# Nanobody mutants against the phosphotransferase system protein HPr

The target is HPr of the phosphotransferase system: MLERELIVSNRLGLHARATAKLVQTLSSFRANATLAAKGREVNAKSIMGVMLLAAGQGTSVMVRLDGEDEAEALQALVDLFERRFDEDS

The starting nanobody, numbered sequentially along its chain, is: QVQLVESGGGMVQPGGSLRLSCAASGFSFSDAILSWVRRAPGKGPEWVSYIDDEEDIILYADSVKGRFTISRDNAKNTLYLQMNSLKPEDTALYYCARLLDDEGNPFYWGQGTQVTVSS

Structure prediction before any mutation:
């Protein structure tokens, strides 16, 4: 099981398009995935779950990954956050 | 005024198929990011499927992968959900939803259409 704190840095936060990229990234991995912020913990493989976090720019989210490919899943998610979900701001 | 009107629900036996439709008006359908959500008796809402405006990303919940297909017809302002190999666990009220997008359009969903799968 791996945990990592990530910062939402794209201007619009985890809106529909960014959320879809997050869910798409994690769906290629077998690890169970949760995201936690603002006192809420949600299934990171659910569009509705992730959007309910209402994680705007600057929000710290805690990712928890548990499964045989958890390290690979974490790296993919870190890369996505570092690219700011492929958004210019 | 935004409207999303779901239809095509009904009663089917396990293994059967249904196609749900969602007629949309009051907003630019071709720019919208859309989803299907369902609510089983006594449970909270569960996300089912997602399709973006360019059909670049299309996603399904694990519980429906391989059985359900989301599609859209922008000329008819209509979203579809083809449901095959239906199981009793698919029994729910199914909603068409417009998701919050990068242009600030708020989340909206319709009144739902009932799908009941039982022998």
């Amino acid at each position: 099981m791996l945990e990592r704190e990530l910062i939402v840095s794209n201007r619009l936060g985890l809106h529909a398009r960014a959320t879809a990229k997050l869910v798409q990234t994690l769906s290629s991995f077998r690890a169970n995935a949760t995201l936690a912020a603002k006192g809420r913990e949600v299934n990171a493989k659910s569009i509705m779950g992730v959007m309910l976090l209402a994680a705007g720019q600057g929000t710290s989210v805690m990712v928890r990954l548990d499964g045989e490919d958890e390290a690979e899943a974490l790296q993919a998610l870190v890369d996505l956050f570092e690219r700011r979900f492929d958004e210019d701001s | 005024q935004v409207q999303l009107v779901e239809s095509g629900g009904g009663m089917v036996q396990p293994g059967g198929s249904l196609r749900l439709s969602c007629a949309a008006s009051g907003f630019s359908f071709s720019d919208a990011i859309l989803s299907w959500v369902r609510r089983a008796p006594g449970k909270g809402p569960e996300w089912v499927s997602y399709i973006d405006d360019e059909e670049d990303i299309i996603l399904y919940a694990d519980s429906v992968k391989g059985r359900f297909t989301i599609s859209r017809d922008n000329a008819k302002n209509t979203l579809y959900l083809q449901m095959n190999s239906l199981k009793p666990e698919d029994t729910a009220l199914y909603y068409c939803a417009r998701l919050l997008d990068d242009e600030g359009n708020p989340f909206y969903w319709g009144q739902g259409t009932q799908v009941t799968v039982s022998s």

All structures and outcomes here come from computation, so they are predictions of binding and not measurements.

## I33W

What happens when tryptophan replaces the binder's I33, in CDR1?

I33W is predicted to weaken binding greatly. The isoleucine rests against A16 and R17 on a target helix, while the mutant cannot be placed on the target with any confidence. The large indole ring may be hard to fit beside that helix, though there are no new contacts to confirm this. The starting design remains the running best.

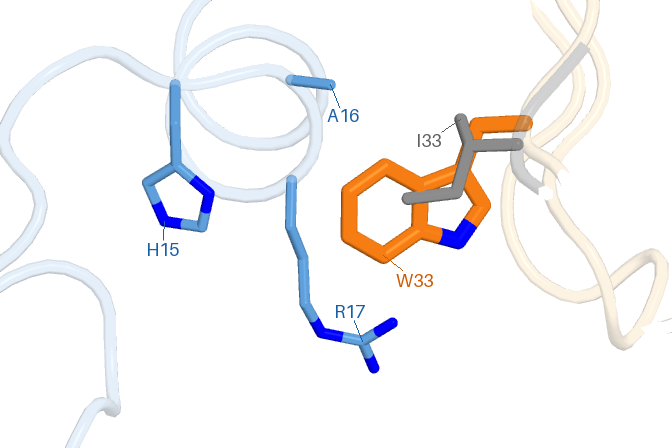
I33W is shown near target H15, A16 and R17, with the old side chain gray, the new one orange and the target's residues blue. Each close-up shows one of several predicted models, with close polar atoms joined by dashes; only those that persist from model to model count as bonds in the text.

## D101T

How does threonine compare with aspartate at position 101 of the binder's CDR3?

D101T is predicted to strengthen binding and becomes the running best. The aspartate only grazes target H15 and A16, whereas T101 hydrogen bonds to H15 through its backbone. Binder F107 also settles against target M48, M51 and L52. In exchange, binder L100 loses its backbone hydrogen bond to target A16, and binder D102 stops packing against H15. The benefit may therefore come from a shift of the loop more than from the threonine side chain itself.

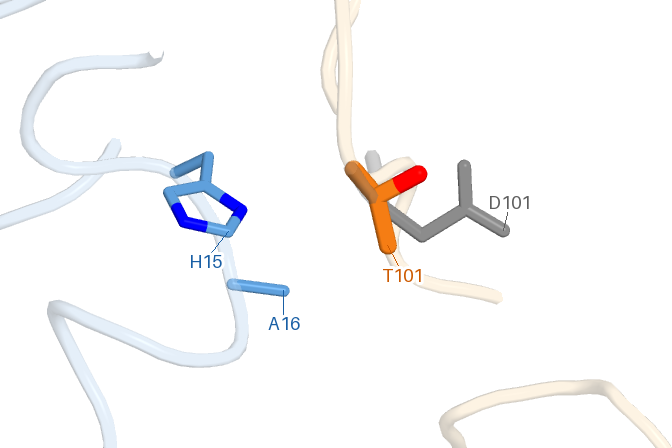
The D101T swap appears beside target H15 and A16.

## E103P

What does proline do in place of the binder's E103, further along CDR3?

E103P leaves predicted binding about the same. The glutamate has no lasting contact with the target in this design, and the proline merely brushes target A54, so little seems to be lost or gained. The swap is not carried forward.

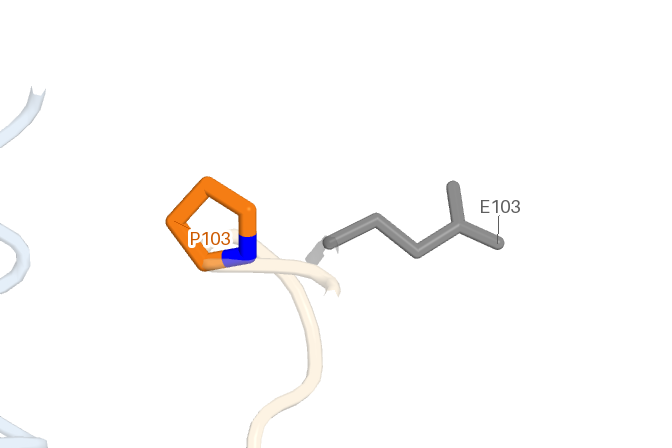
E103P is shown with no target residue near enough to be drawn.

## D53W

How does the binder fare with tryptophan for D53, in CDR2?

A large weakening of binding is predicted for D53W. The aspartate forms a salt bridge with target R17, and tryptophan can lie against that arginine but cannot balance its positive charge. Elsewhere, binder I57 gains contact with target K21, and binder F107 parts from target L52. Packing appears to be a poor substitute for the charge pair, and D53 stays.

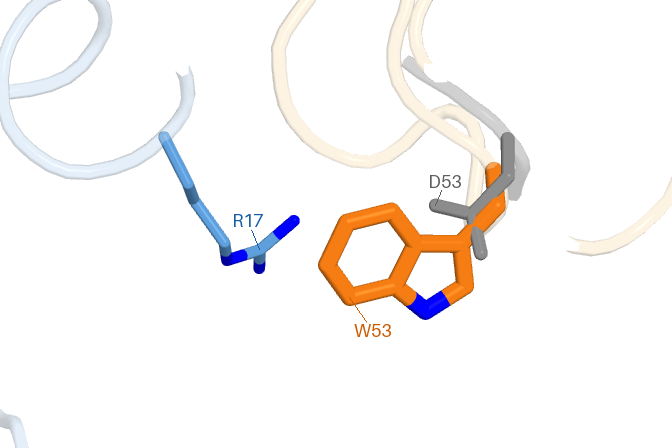
This close-up shows D53W with target R17.

## F107L

What follows from exchanging the binder's F107, in CDR3, for leucine?

F107L is predicted to weaken binding. The phenylalanine covers a hydrophobic patch made of target M48, M51 and L52, while the leucine finds no stable contact. Binder I33 also loses its packing against target A16. Leucine is nonpolar too, so what it lacks is probably the reach and broad face of the ring. The running best keeps F107.

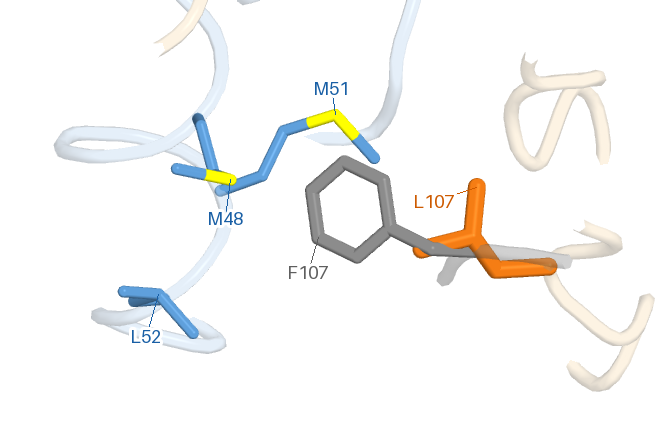
F107L is drawn with target M48, M51 and L52.

## L59I/L99V

What if two binder leucines change together, L59 in CDR2 to isoleucine and L99 in CDR3 to valine?

L59I/L99V is predicted to weaken binding sharply, and neither swap is kept. I59 still meets target A20 and Q24 but no longer V23, and V99 only skims target A16 and M51, where the leucine sits closely. Binder I33 loses its packing against target A16 and R17, as does binder I57 against target Q24.

New contacts do not make up the difference: binder D62 forms a salt bridge with target K45, binder K65 hydrogen bonds to the backbone of target S27, and binder P106 meets target M51. Side chains that branch closer to the backbone may seat the binder differently, but the effect cannot be assigned to either swap alone.

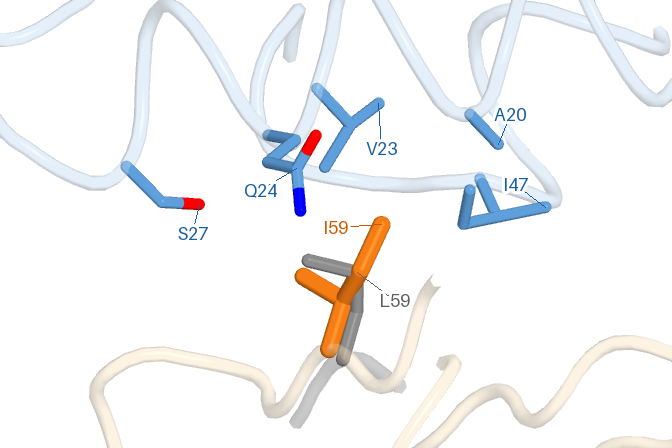
L59I is shown among target A20, V23, Q24, S27 and I47.

## I33W with T101 in place

How does tryptophan at binder position 33 behave when the running best carries T101?

Here I33W is predicted to weaken binding, so it is set aside. This time the mutant can be placed on the target, and W33 lies against target A16 and R17 just as isoleucine does. The contacts do not explain the loss, although both tryptophan mutants are consistent with limited room beside the helix.

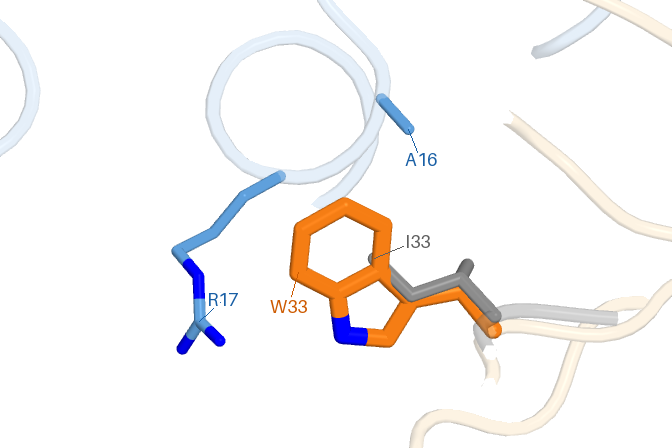
I33W appears next to target A16 and R17.

## I33L/P106V

What comes of pairing leucine at binder position 33 with valine for P106 in CDR3?

Together, I33L/P106V are predicted to strengthen binding, and both join T101 in the running best. L33 keeps the contacts with target A16 and R17. P106 lightly touches target M51, while V106 has no persistent partner. Next to it, binder N105 now rests against M51 and hydrogen bonds to its backbone, although binder F107 lets go of target L52.

Removing proline's backbone constraint may let N105 approach the target, or leucine may fit the helix better. No mutant separates these possibilities.

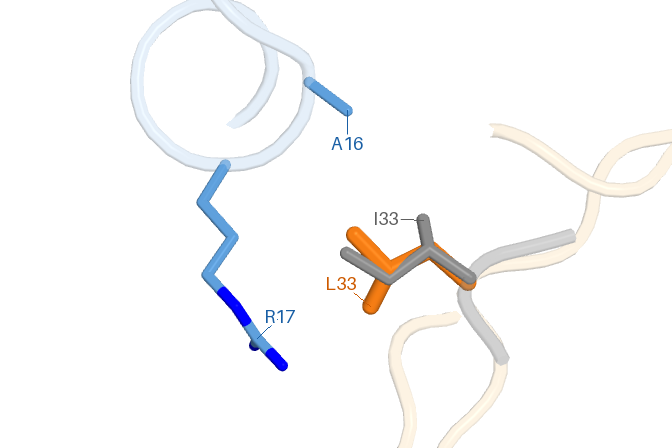
The I33L swap is drawn with target A16 and R17.

## D53G

What is the effect of glycine at the binder's D53?

D53G is predicted to weaken binding. With no side chain, position 53 loses its salt bridge to target R17. The neighbouring binder residue E54 pairs with that arginine instead, and binder L99 comes away from target M51. The substitute bridge may be less well placed, or glycine may loosen CDR2. As with tryptophan, the comparison favors aspartate, which is retained.

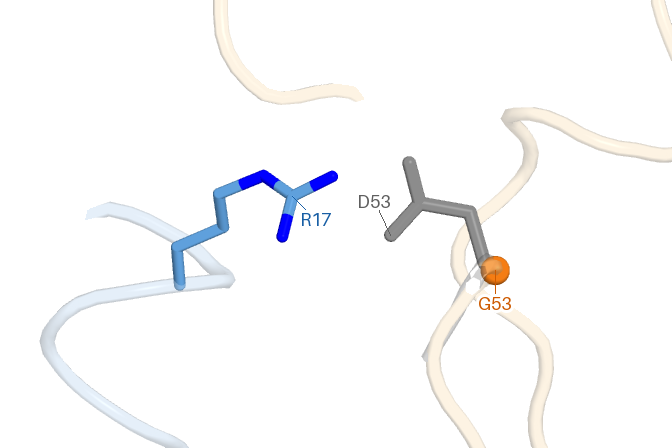
D53G is shown alongside target R17.

## L59Y

How does tyrosine serve in place of the binder's L59?

Binding is predicted to weaken greatly with L59Y, and the running best is unchanged. In that design the leucine nestles among target A20, V23, Q24 and I47, a largely nonpolar helical surface. The mutant yields no reliable bound arrangement, so its contacts are unknown. A long, rigid ring with a polar tip plausibly fits this spot poorly.

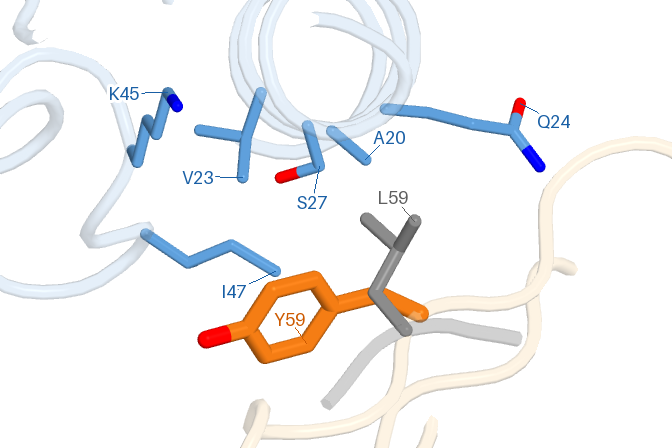
L59Y is pictured with target A20, V23, Q24, S27, K45 and I47.

## T101D

What happens when binder position 101 returns to aspartate, now alongside L33 and V106?

T101D is predicted to strengthen binding and gives the new running best. By this stage the threonine makes only glancing contact with target H15, A16 and R17. The aspartate lies closely against them, hydrogen bonds to H15 and to the backbone of A16 and R17, and forms a salt bridge with R17.

A carboxylate suits the start of a helix, where backbone NH groups are often free, especially with an arginine nearby. Yet the same aspartate hardly engages in the starting design, where threonine does better. The likely inference is that I33L/P106V lets the loop present it differently.

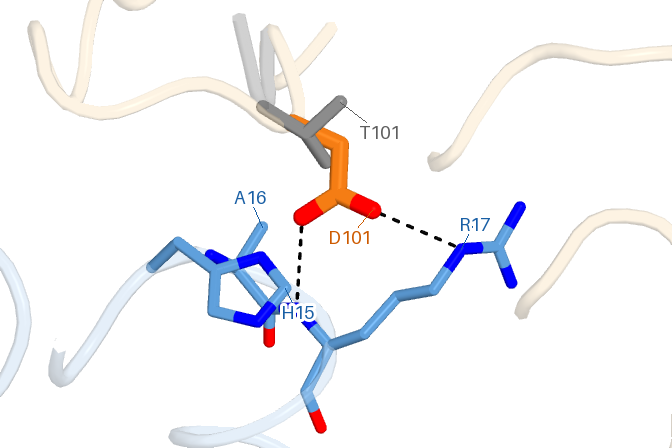
T101D is shown with target H15, A16 and R17.

## D31T

Where does threonine for the binder's D31, in CDR1, leave the design?

D31T makes essentially no difference to predicted binding and is not adopted. Both side chains sit at the fringe of target R17. Being near the arginine does not seem to make an acidic residue useful unless it actually pairs with it.

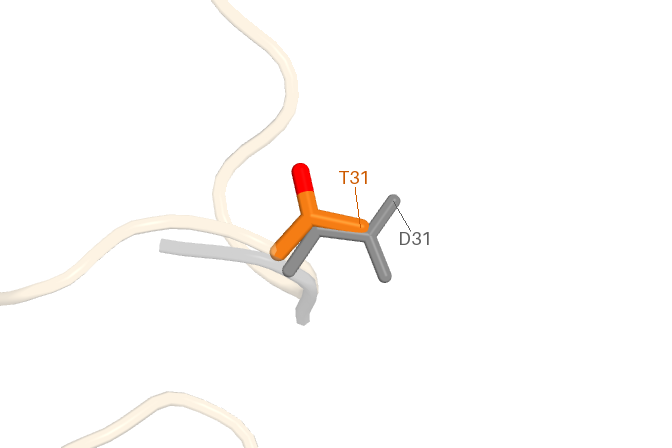
D31T is shown without target residues, as none lies close enough to be drawn.

## I57H

How does histidine compare with the binder's I57, in CDR2?

The prediction is that I57H weakens binding, so isoleucine stays. I57 leans against target Q24, and histidine trades that packing for a hydrogen bond to the same residue. Such a bond has to compete with water, and it may be worth less than the nonpolar contact it replaces.

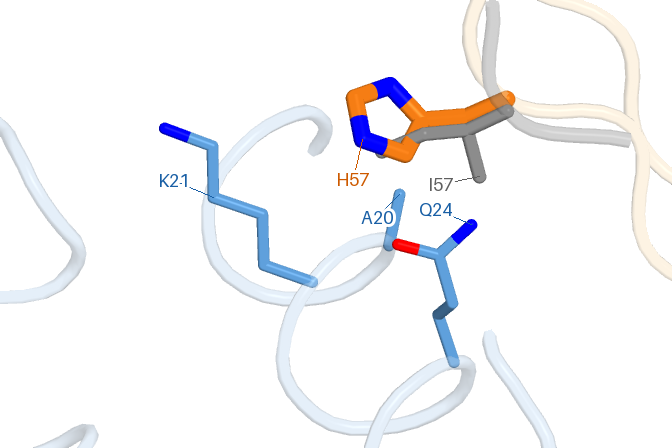
I57H appears near target A20, K21 and Q24.

## N105L

What does leucine do at the binder's N105, in CDR3?

N105L is predicted to weaken binding. The asparagine hydrogen bonds to the backbone of target L14 and M51. Leucine keeps the packing against M51 and adds target A54, but its side chain cannot make those bonds. Binder L59 gains contact with target I47, while binder L99 loses M51 and binder D101 loses its bond to the backbone of target A16. The amide probably helps hold CDR3 in position, and N105 is kept.

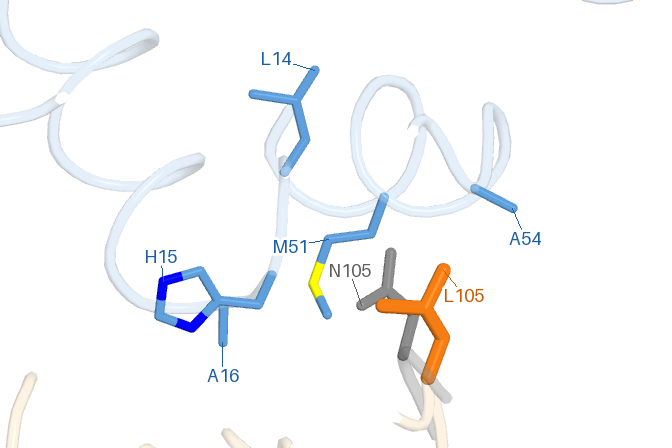
N105L is drawn among target L14, H15, A16, M51 and A54.

## Y50R/N105H

What if the binder takes arginine for Y50 in CDR2 and histidine for N105?

Y50R/N105H is predicted to weaken binding severely, and both swaps are dropped. In the running best, Y50 lies against target A20 and I47, and N105 bonds to the target's backbone. The mutant has no trustworthy placement to compare with these. Arginine would bring charge to a nonpolar surface and histidine could upset the hydrogen bond geometry, but either or both may be responsible.

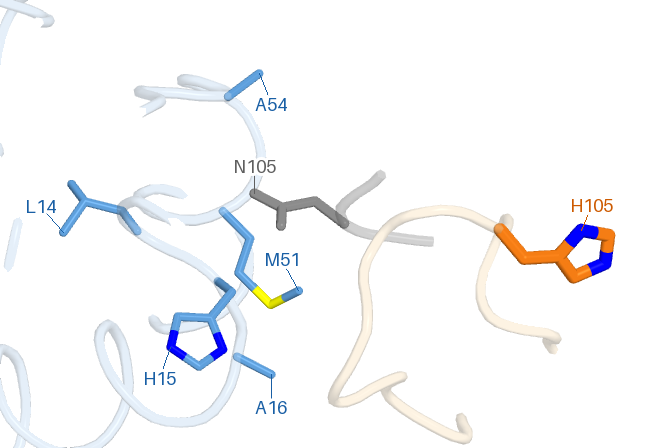
N105H is laid onto the earlier design's pose, with target L14, H15, A16, M51 and A54.

## E103R/F107E

How does the binder's CDR3 respond to arginine at 103 together with glutamate at 107?

E103R/F107E is predicted to weaken binding by a wide margin and is not kept. E103 now touches target L12, whereas R103 lies against target A54 and G56. E107 holds none of the phenylalanine's contacts with target M48 and M51.

The changes spread: target M48 gains binder W47 and V106 but loses P45, and binder L59 reaches target I47. Binder L99 leaves target M51, and binder N105 loses its bond to target L14. A charge facing the methionines is a plausible cause, given the result for F107L, though neither swap is tested alone.

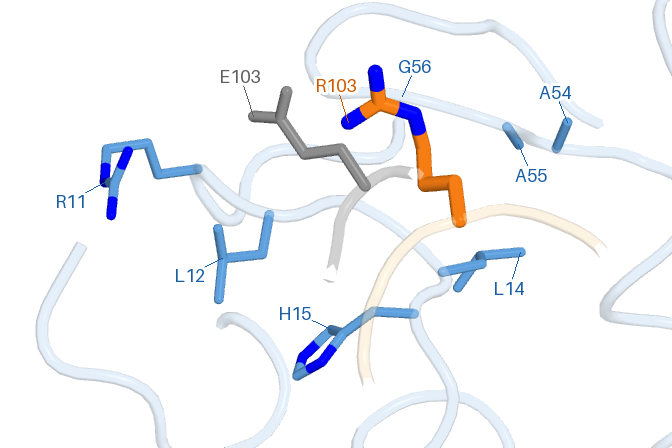
E103R is shown with target R11, L12, L14, H15, A54, A55 and G56.

## The I33L/P106V design and what HPr wants

The overall best differs from the start by I33L/P106V, with aspartate restored at 101, and is predicted to bind far more strongly: QVQLVESGGGMVQPGGSLRLSCAASGFSFSDALLSWVRRAPGKGPEWVSYIDDEEDIILYADSVKGRFTISRDNAKNTLYLQMNSLKPEDTALYYCARLLDDEGNVFYWGQGTQVTVSS

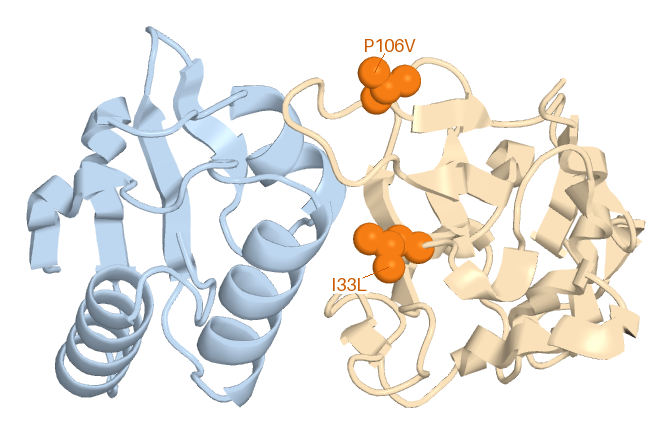
The whole final complex shows the target in pale blue and the binder in pale orange, with side chains that differ from the start as orange spheres.

The predictions favor acidic side chains that directly engage target R17: binder D53, and D101 when the loop lets it also reach target H15 and the backbone of A16 and R17. That arrangement appears with binder L33 and V106 together. A small amide at binder position 105 adds hydrogen bonds to the backbone of target L14 and M51.

Elsewhere they favor closely fitted nonpolar contacts. Binder F107 covers target M48 and M51, and binder L99 spans target A16 and M51. Binder Y50, I57 and L59 line the helical face bearing target A20, V23 and Q24. The binder's framework also takes part, though no swap tests it: V37, P45 and W109 surround target M48, and W47 meets target V23, S46 and I47.

On the binder, the predictions disfavor bulky aromatics at 33 and 59, loss of the acid at 53 or the ring at 107, histidine at 57 and leucine at 105. Paired swaps also argue, less directly, against charges at 50 and 107 and against L59I/L99V. D31T and E103P are tolerated where they are tried, but bring no predicted gain.